Engineer: The target is a Pvc16 N-terminal domain-containing protein from the Bacteroidota/Chlorobiota group, possibly just one domain of it: MIYQAVSFLAEQLNHYLKTTDGNSTLASNFTQLRNVAHLTDDEIKNLNNILVTLVNVSEEFTMKNNPNYVRQGDNINYQNAPMYLNLYVLFSSCINTSYEKSLIYLSQIVEFFQGKNTFTKQNSPTTKTGMGDFRLHLDIYSPTFEQANYLWSTLGGKQFPYVLYRVRLVEIQRENVTETRGIIKQVELREKLS

The starting nanobody, numbered sequentially along its chain, is: QVQLVESGGGLVQAGGSLRLSCAASGFISRILLMYWYRQAPGKEREWVAAINLRAGGAEYADSVKGRFTISRDNAKNTVYLQMNSLKPEDTAVYYCYVDLGGDYWGQGTQVTVSA

This is the structural model for those sequences.
């Protein structure tokens, strides 16, 4: 679920970048999942990539009810509704040889997610990772300078040009599980729209 | 709002060619990418091709790469899909799609490739 969502976003961004000027030959791994905190000095010297790092996960509290079995309208069965997750996804523009290019790519990341901030199986180009049974909604997260300092300190202390997105993950349920059929059986995560 | 109108579908023999058109109208100045999707009977809708309207770069699904070419005419606000070397597996309803903070789909055009 989490891996598939983050990997999917990296592939969707890479697909978009390949449509921009001079980028038709970008490698499939130009935009890649990488924990920035684990970069070695030798790796940093040779970076020419967009790195995608999951830096925090939180539960969406506004979607929680007290008990799982609270009745809602005509049907209590959907009380086992899928968990909403907030994924804080860091996009780092790591173009060691050209700061100007790193800023151009950063602008393109913002352009892409500004133009398309909701990802579903039906609206997304097919990639190797494919869209799972979930919906993603992206909002830009603007840290304060203090928050950015804490973030980059935990990532190894060397700040790259970056943007941070809050990605709301809603898992789409494949099976219809209801209280009317056998209360606690056949549970799959259900789609929730945000 | 944006309206998308596909045309150019039809019946063609295997190995033949068709050219699909997608004309966009309405509030179109903010469109970044235009896409072609297709849906065969009993299958899920699948992506076929995309084009960046500003830069002109194109991407293709592996199943059509080398056979299909997406292009644009910005003066006419129209995107084309040139389909060559058609196979029976290409039989589907072809949809034009844009992402403008929401999903905008055309009504589709049927392409049928006979053996």
């Amino acid at each position: 679920m989490i891996y598939q969502a983050v990997s999917f976003l990296a592939e969707q961004l890479n697909h978009y970048l390949k449509t921009t000027d001079g980028n038709s030959t970008l490698a499939s791994n130009f935009t890649q999942l990488r924990n920035v905190a684990h970069l070695t000095d030798d790796e940093i010297k040779n970076l020419n990539n967009i790195l995608v790092t999951l830096v925090n996960v939180s539960e969406e509290f506004t979607m929680k009810n007290n008990p799982n079995y609270v009745r809602q309208g005509d049907n209590i069965n959907y009380q086992n509704a899928p968990m909403y997750l907030n994924l804080y996804v860091l996009f780092s523009s790591c173009i060691n040889t050209s700061y100007e290019k790193s800023l151009i790519y950063l602008s393109q990341i913002v352009e892409f997610f500004q133009g398309k901030n909701t990802f579903t199986k039906q609206n997304s180009p097919t990639t190797k990772t494919g869209m799972g049974d979930f919906r993603l909604h992206l909002d830009i997260y603007s840290p304060t300078f203090e928050q950015a300092n804490y973030l980059w300190s935990t990532l190894g202390g060397k700040q790259f040009p970056y943007v941070l997105y809050r990605v709301r993950l809603v898992e789409i349920q494949r099976e219809n599980v209801t209280e009317t059929r056998g209360i606690i059986k056949q549970v799959e995560l259900r789609e929730k729209l945000s | 709002q944006v309206q998308l109108v596909e045309s150019g579908g039809g019946l063609v023999q295997a190995g033949g060619s068709l050219r699909l058109s997608c004309a966009a109208s309405g509030f179109i100045s903010r469109i970044l990418l235009m896409y072609w999707y297709r849906q065969a009977p009993g299958k899920e809708r699948e992506w076929v091709a995309a084009i960046n309207l500003r830069a002109g770069g194109a991407e293709y699904a592996d199943s059509v790469k080398g056979r299909f070419t997406i292009s644009r005419d910005n003066a006419k606000n129209t995107v084309y899909l040139q389909m060559n070397s058609l196979k029976p597996e290409d039989t589907a309803v072809y949809y034009c799609y844009v992402d403008l903070g929401g999903d905008y789909w055309g009504q589709g055009t049927q392409v049928t490739v006979s053996a």

Analyst: All structures here are modeled, and every statement about binding is a prediction drawn from them, not a measurement.

Engineer: What does D103E do in the binder's CDR3?

Analyst: It scores above the starting design and becomes the parent. Glutamate keeps aspartate's hydrogen bond to target N123 and also packs against that residue, probably thanks to its extra methylene. Binder E59 loses its packing on target T19.

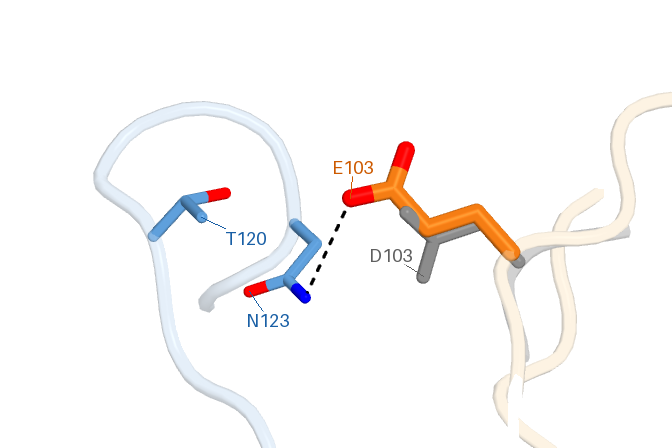
D103E beside target T120 and N123, with the old side chain gray, the new one orange and target residues blue. Here and below, any dashes link polar atoms that lie close in one sampled model; the description keeps to bonds found in a majority of the models.

Engineer: And A50G, in CDR2?

Analyst: Computed binding goes down, so alanine stays. It only grazes target H15, while glycine makes no lasting contact. So little contact hardly explains the loss, though glycine may also loosen the backbone.

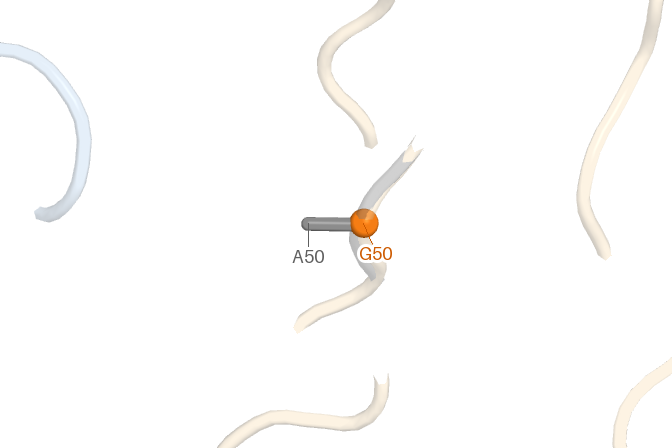
A50G, with the old binder laid onto the new pose and no target residue close enough to draw.

Engineer: What about L32F, in CDR1?

Analyst: It scores far below the parent. Leucine lightly brushes target Y16, E111, F112 and G115, whereas phenylalanine packs only on E111. Binder L33 gains contact with target F112, and binder E59 with T19, but the rigid ring may fit this patch poorly.

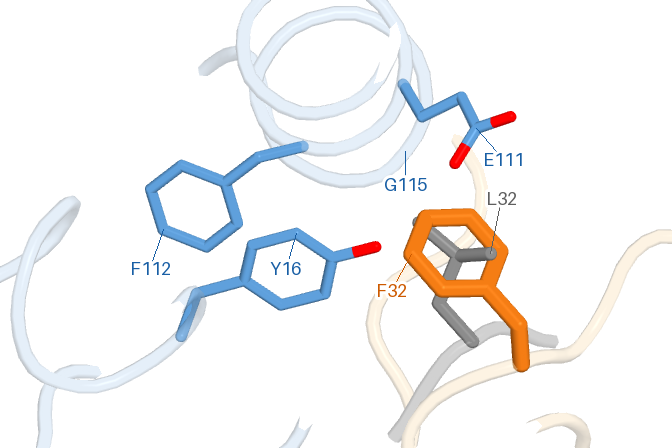
L32F with target Y16, E111, F112 and G115.

Engineer: How does R54G fare in CDR2?

Analyst: Computed binding is essentially unchanged, and the parent stays. Arginine's salt bridge to target E111 disappears with nothing replacing it, suggesting that the pair contributes little.

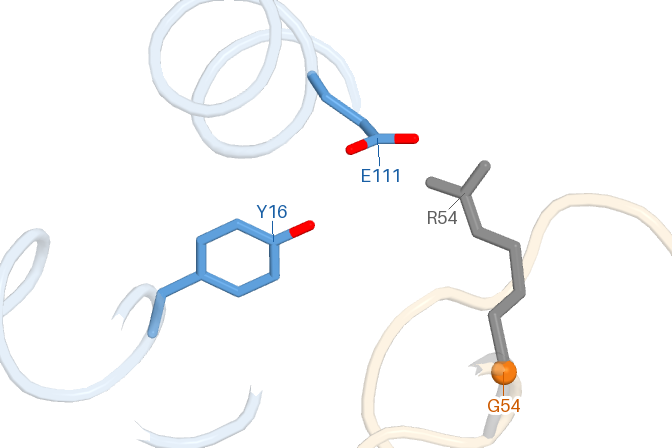
R54G with target Y16 and E111.

Engineer: What happens with E103L?

Analyst: It is expected to reduce affinity sharply. Leucine cannot reproduce glutamate's hydrogen bond to target N123, which may be the cause. The modeled pose is too uncertain to describe new contacts.

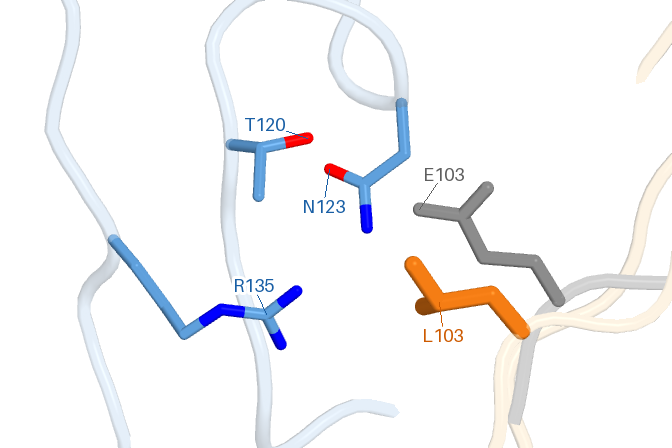
E103L with target T120, N123 and R135.

Engineer: And D99Y, also in CDR3?

Analyst: That is computed to be favorable and is carried forward. Aspartate packs on target K116. Tyrosine keeps that contact, adds packing on T118 and hydrogen-bonds to N117 and T118. A large ring with a polar tip seems well suited to this polar target loop.

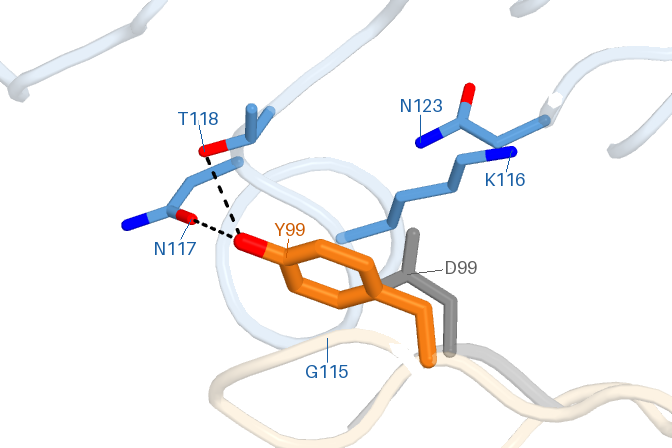
D99Y with target G115, K116, N117, T118 and N123.

Engineer: What does L32E give?

Analyst: It scores below the parent. Leucine now packs on target Y16 and E111. Glutamate packs on Y16 and hydrogen-bonds to it, but loses E111. Placing a negative charge near that acidic residue plausibly costs more than the bond returns.

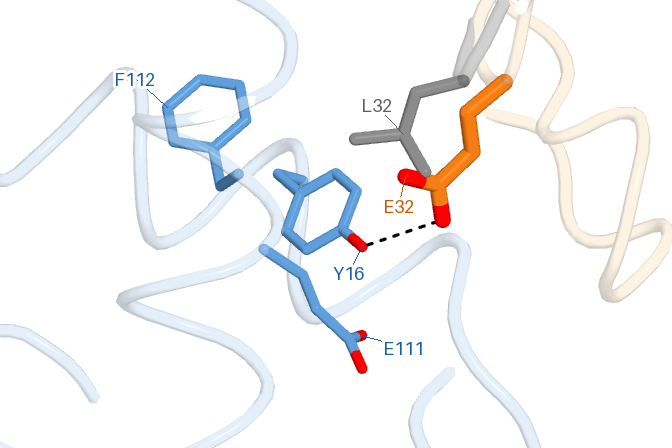
L32E with target Y16, E111 and F112.

Engineer: How about R30S, in CDR1?

Analyst: It scores level with the parent and is not kept. Neither side chain has a sustained contact with the target.

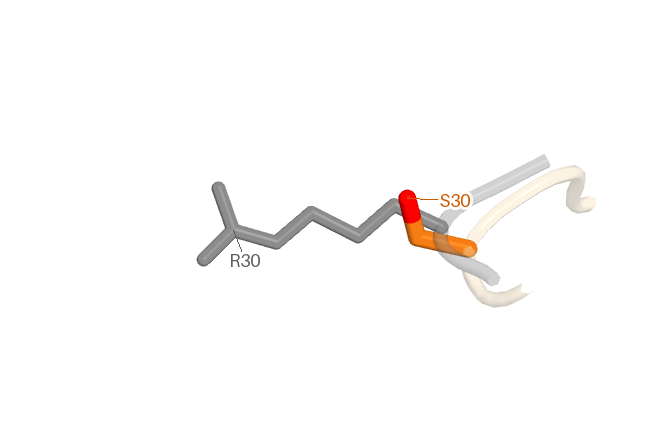
R30S, with no target residue close enough to draw.

Engineer: And L32M?

Analyst: Computed binding holds steady, so leucine remains. Methionine keeps the packing on target Y16 and trades E111 for F112 and G115, while binder R54 loses its salt bridge to E111. A flexible hydrophobic chain appears to be an adequate substitute.

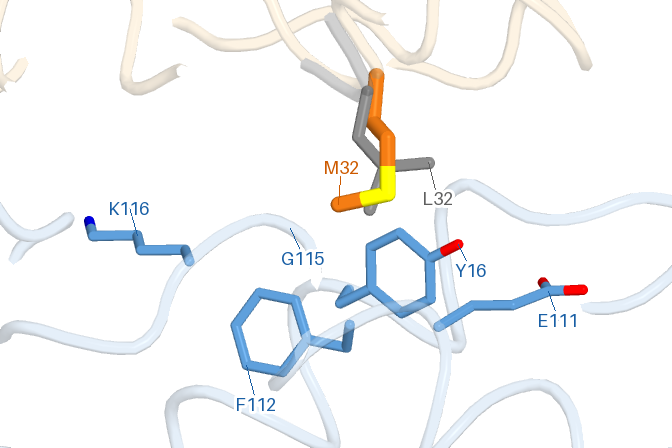
L32M with target Y16, E111, F112, G115 and K116.

Engineer: What does Y97S do in CDR3?

Analyst: It is expected to enhance affinity, giving a new parent. Tyrosine packs on target N123 and hydrogen-bonds to it, while serine has no persistent target contact. The contacts do not explain the gain. Perhaps the smaller residue leaves room for binder Y99 and E103.

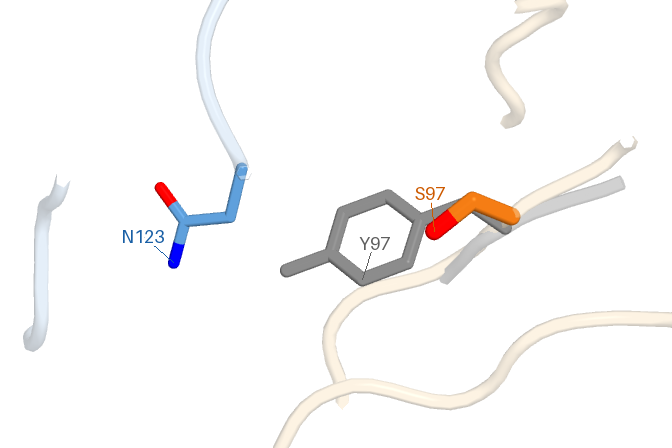
Y97S with target N123.

Engineer: What about L32P?

Analyst: It is computed to be unfavorable. In this parent, leucine packs on target Y16, E111, F112 and G115, but proline only skims Y16. Binder R54 also loses its salt bridge. Since R54G is neutral, the lost packing or proline's constrained backbone is the likelier cause.

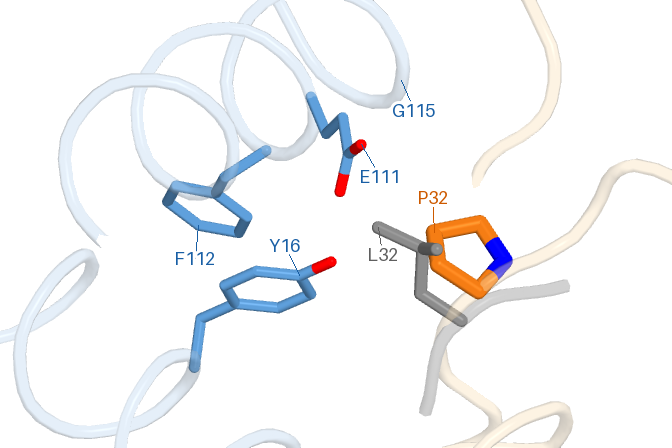
L32P with target Y16, E111, F112 and G115.

Engineer: And Y35R, in CDR1?

Analyst: Computed binding goes down steeply. Tyrosine rests against target P125, and with arginine there is no reliable pose to read. A long, positive side chain may be hard to accommodate beside that nonpolar ring.

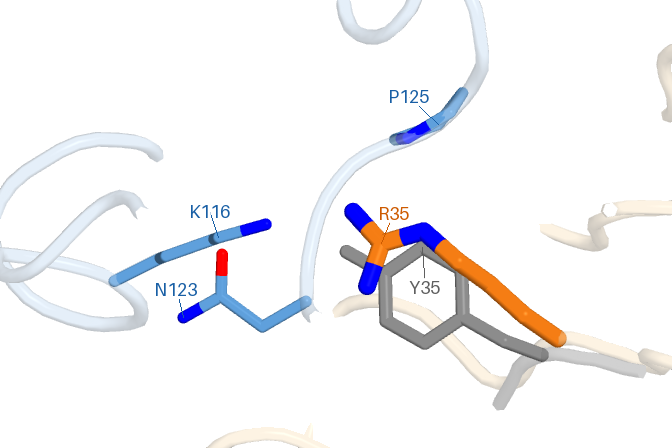
Y35R with target K116, N123 and P125.

Engineer: How does E59Q fare in CDR2?

Analyst: It scores about the same as the parent, which stays. Glutamine preserves the packing on target H15, K18 and T19 but gives up the salt bridge to K18. The charge therefore looks dispensable.

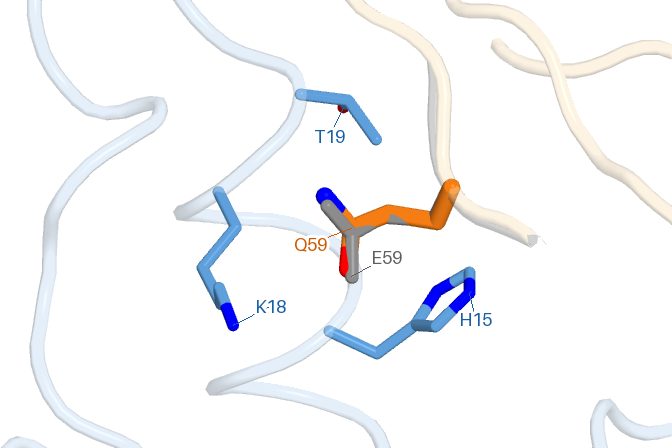
E59Q with target H15, K18 and T19.

Engineer: What happens with Y99S?

Analyst: It is expected to reduce affinity. Serine still packs on target K116 but loses the T118 packing and the hydrogen bonds to N117 and T118. Binder L32 also slips off target F112. A hydroxyl apparently needs tyrosine's reach to serve here.

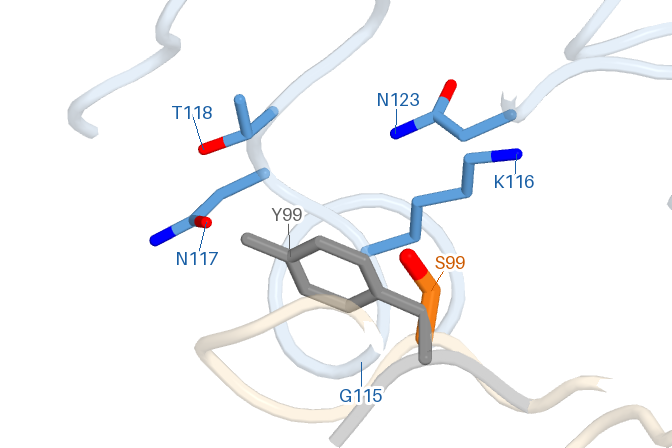
Y99S with target G115, K116, N117, T118 and N123.

Engineer: And M34V, in CDR1?

Analyst: It is computed to be neutral and is not adopted. Neither residue steadily touches the target. Binder L32 again loses target F112, so that contact alone seems to matter little.

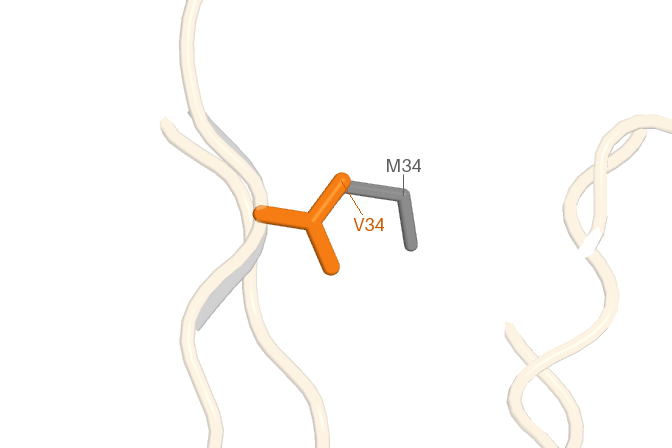
M34V, with no target residue close enough to draw.

Engineer: What does E103H give?

Analyst: It scores far below the parent. Histidine packs on target N123 but lacks glutamate's hydrogen bond. Together with E103L, this suggests that the bond, the negative charge or both are important.

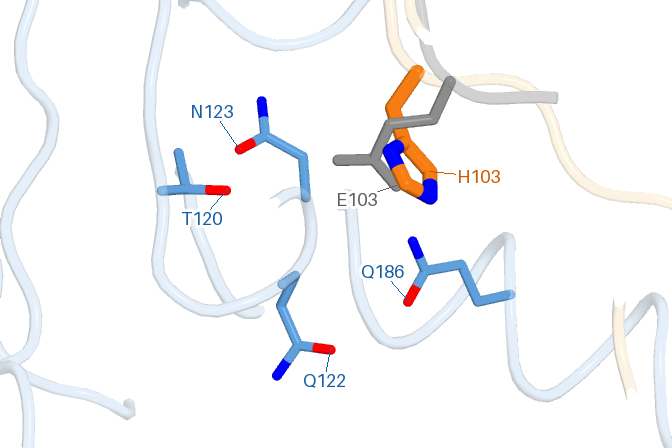
E103H with target T120, Q122, N123 and Q186.

Engineer: How about Y35S?

Analyst: Computed binding barely moves, and the parent stays. Serine gives up the packing on target P125, while binder Y37 gains packing on N123 and binder L32 loses F112. The ring thus seems optional, so Y35R probably suffers from what arginine introduces.

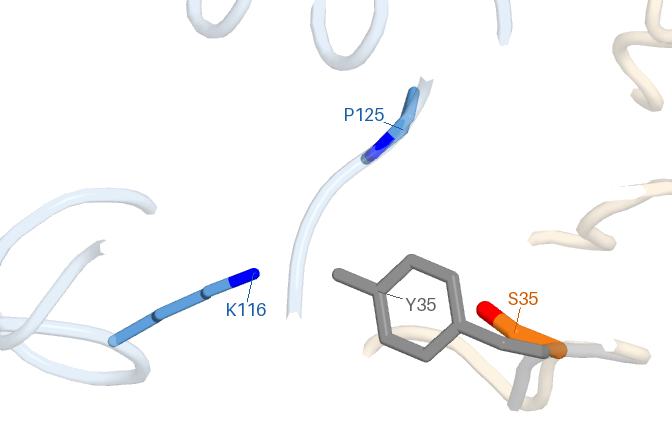
Y35S with target K116 and P125.

Engineer: Which design comes out best overall?

Analyst: The one combining D103E, D99Y and Y97S. It scores far above the start, and its predicted interface is confident. Its sequence is: QVQLVESGGGLVQAGGSLRLSCAASGFISRILLMYWYRQAPGKEREWVAAINLRAGGAEYADSVKGRFTISRDNAKNTVYLQMNSLKPEDTAVYYCSVYLGGEYWGQGTQVTVSA

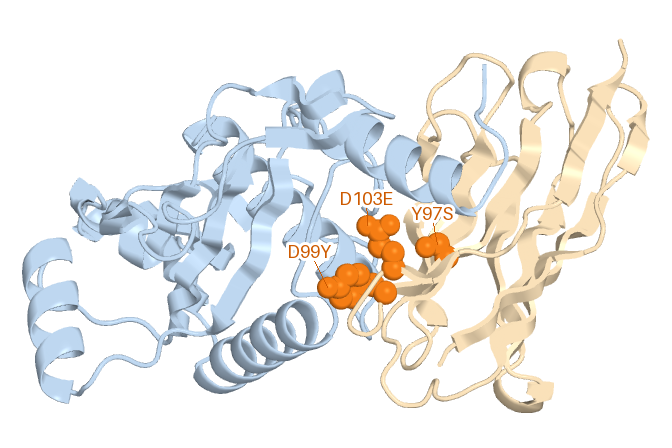
The whole final complex, with the target pale blue, the binder pale orange and side chains that differ from the start as orange spheres.

Engineer: What does this target want from a binder?

Analyst: The predictions favor a CDR3 that engages the target loop from K116 to N123. That means tyrosine at binder position 99, reaching N117 and T118, and glutamate at 103, hydrogen-bonding to N123, with serine preferred over tyrosine at 97. Against target Y16 and the helical patch around F112, they favor leucine or methionine at binder position 32.

Other modeled contacts go untested by any step. Binder L33, N52, A55 and G57 gather around target T19 and T20. In the framework, W47 packs on target H15 and P125, Y37 hydrogen-bonds to the backbone of N123 and S124, and E44 pairs with K121.

The salt bridges from binder R54 and E59 and the ring of Y35 each appear expendable, and the changes at 30 and 34 make no clear difference. The predictions favor avoiding leucine or histidine at 103, phenylalanine, glutamate or proline at 32, arginine at 35, glycine at 50 and a short side chain at 99.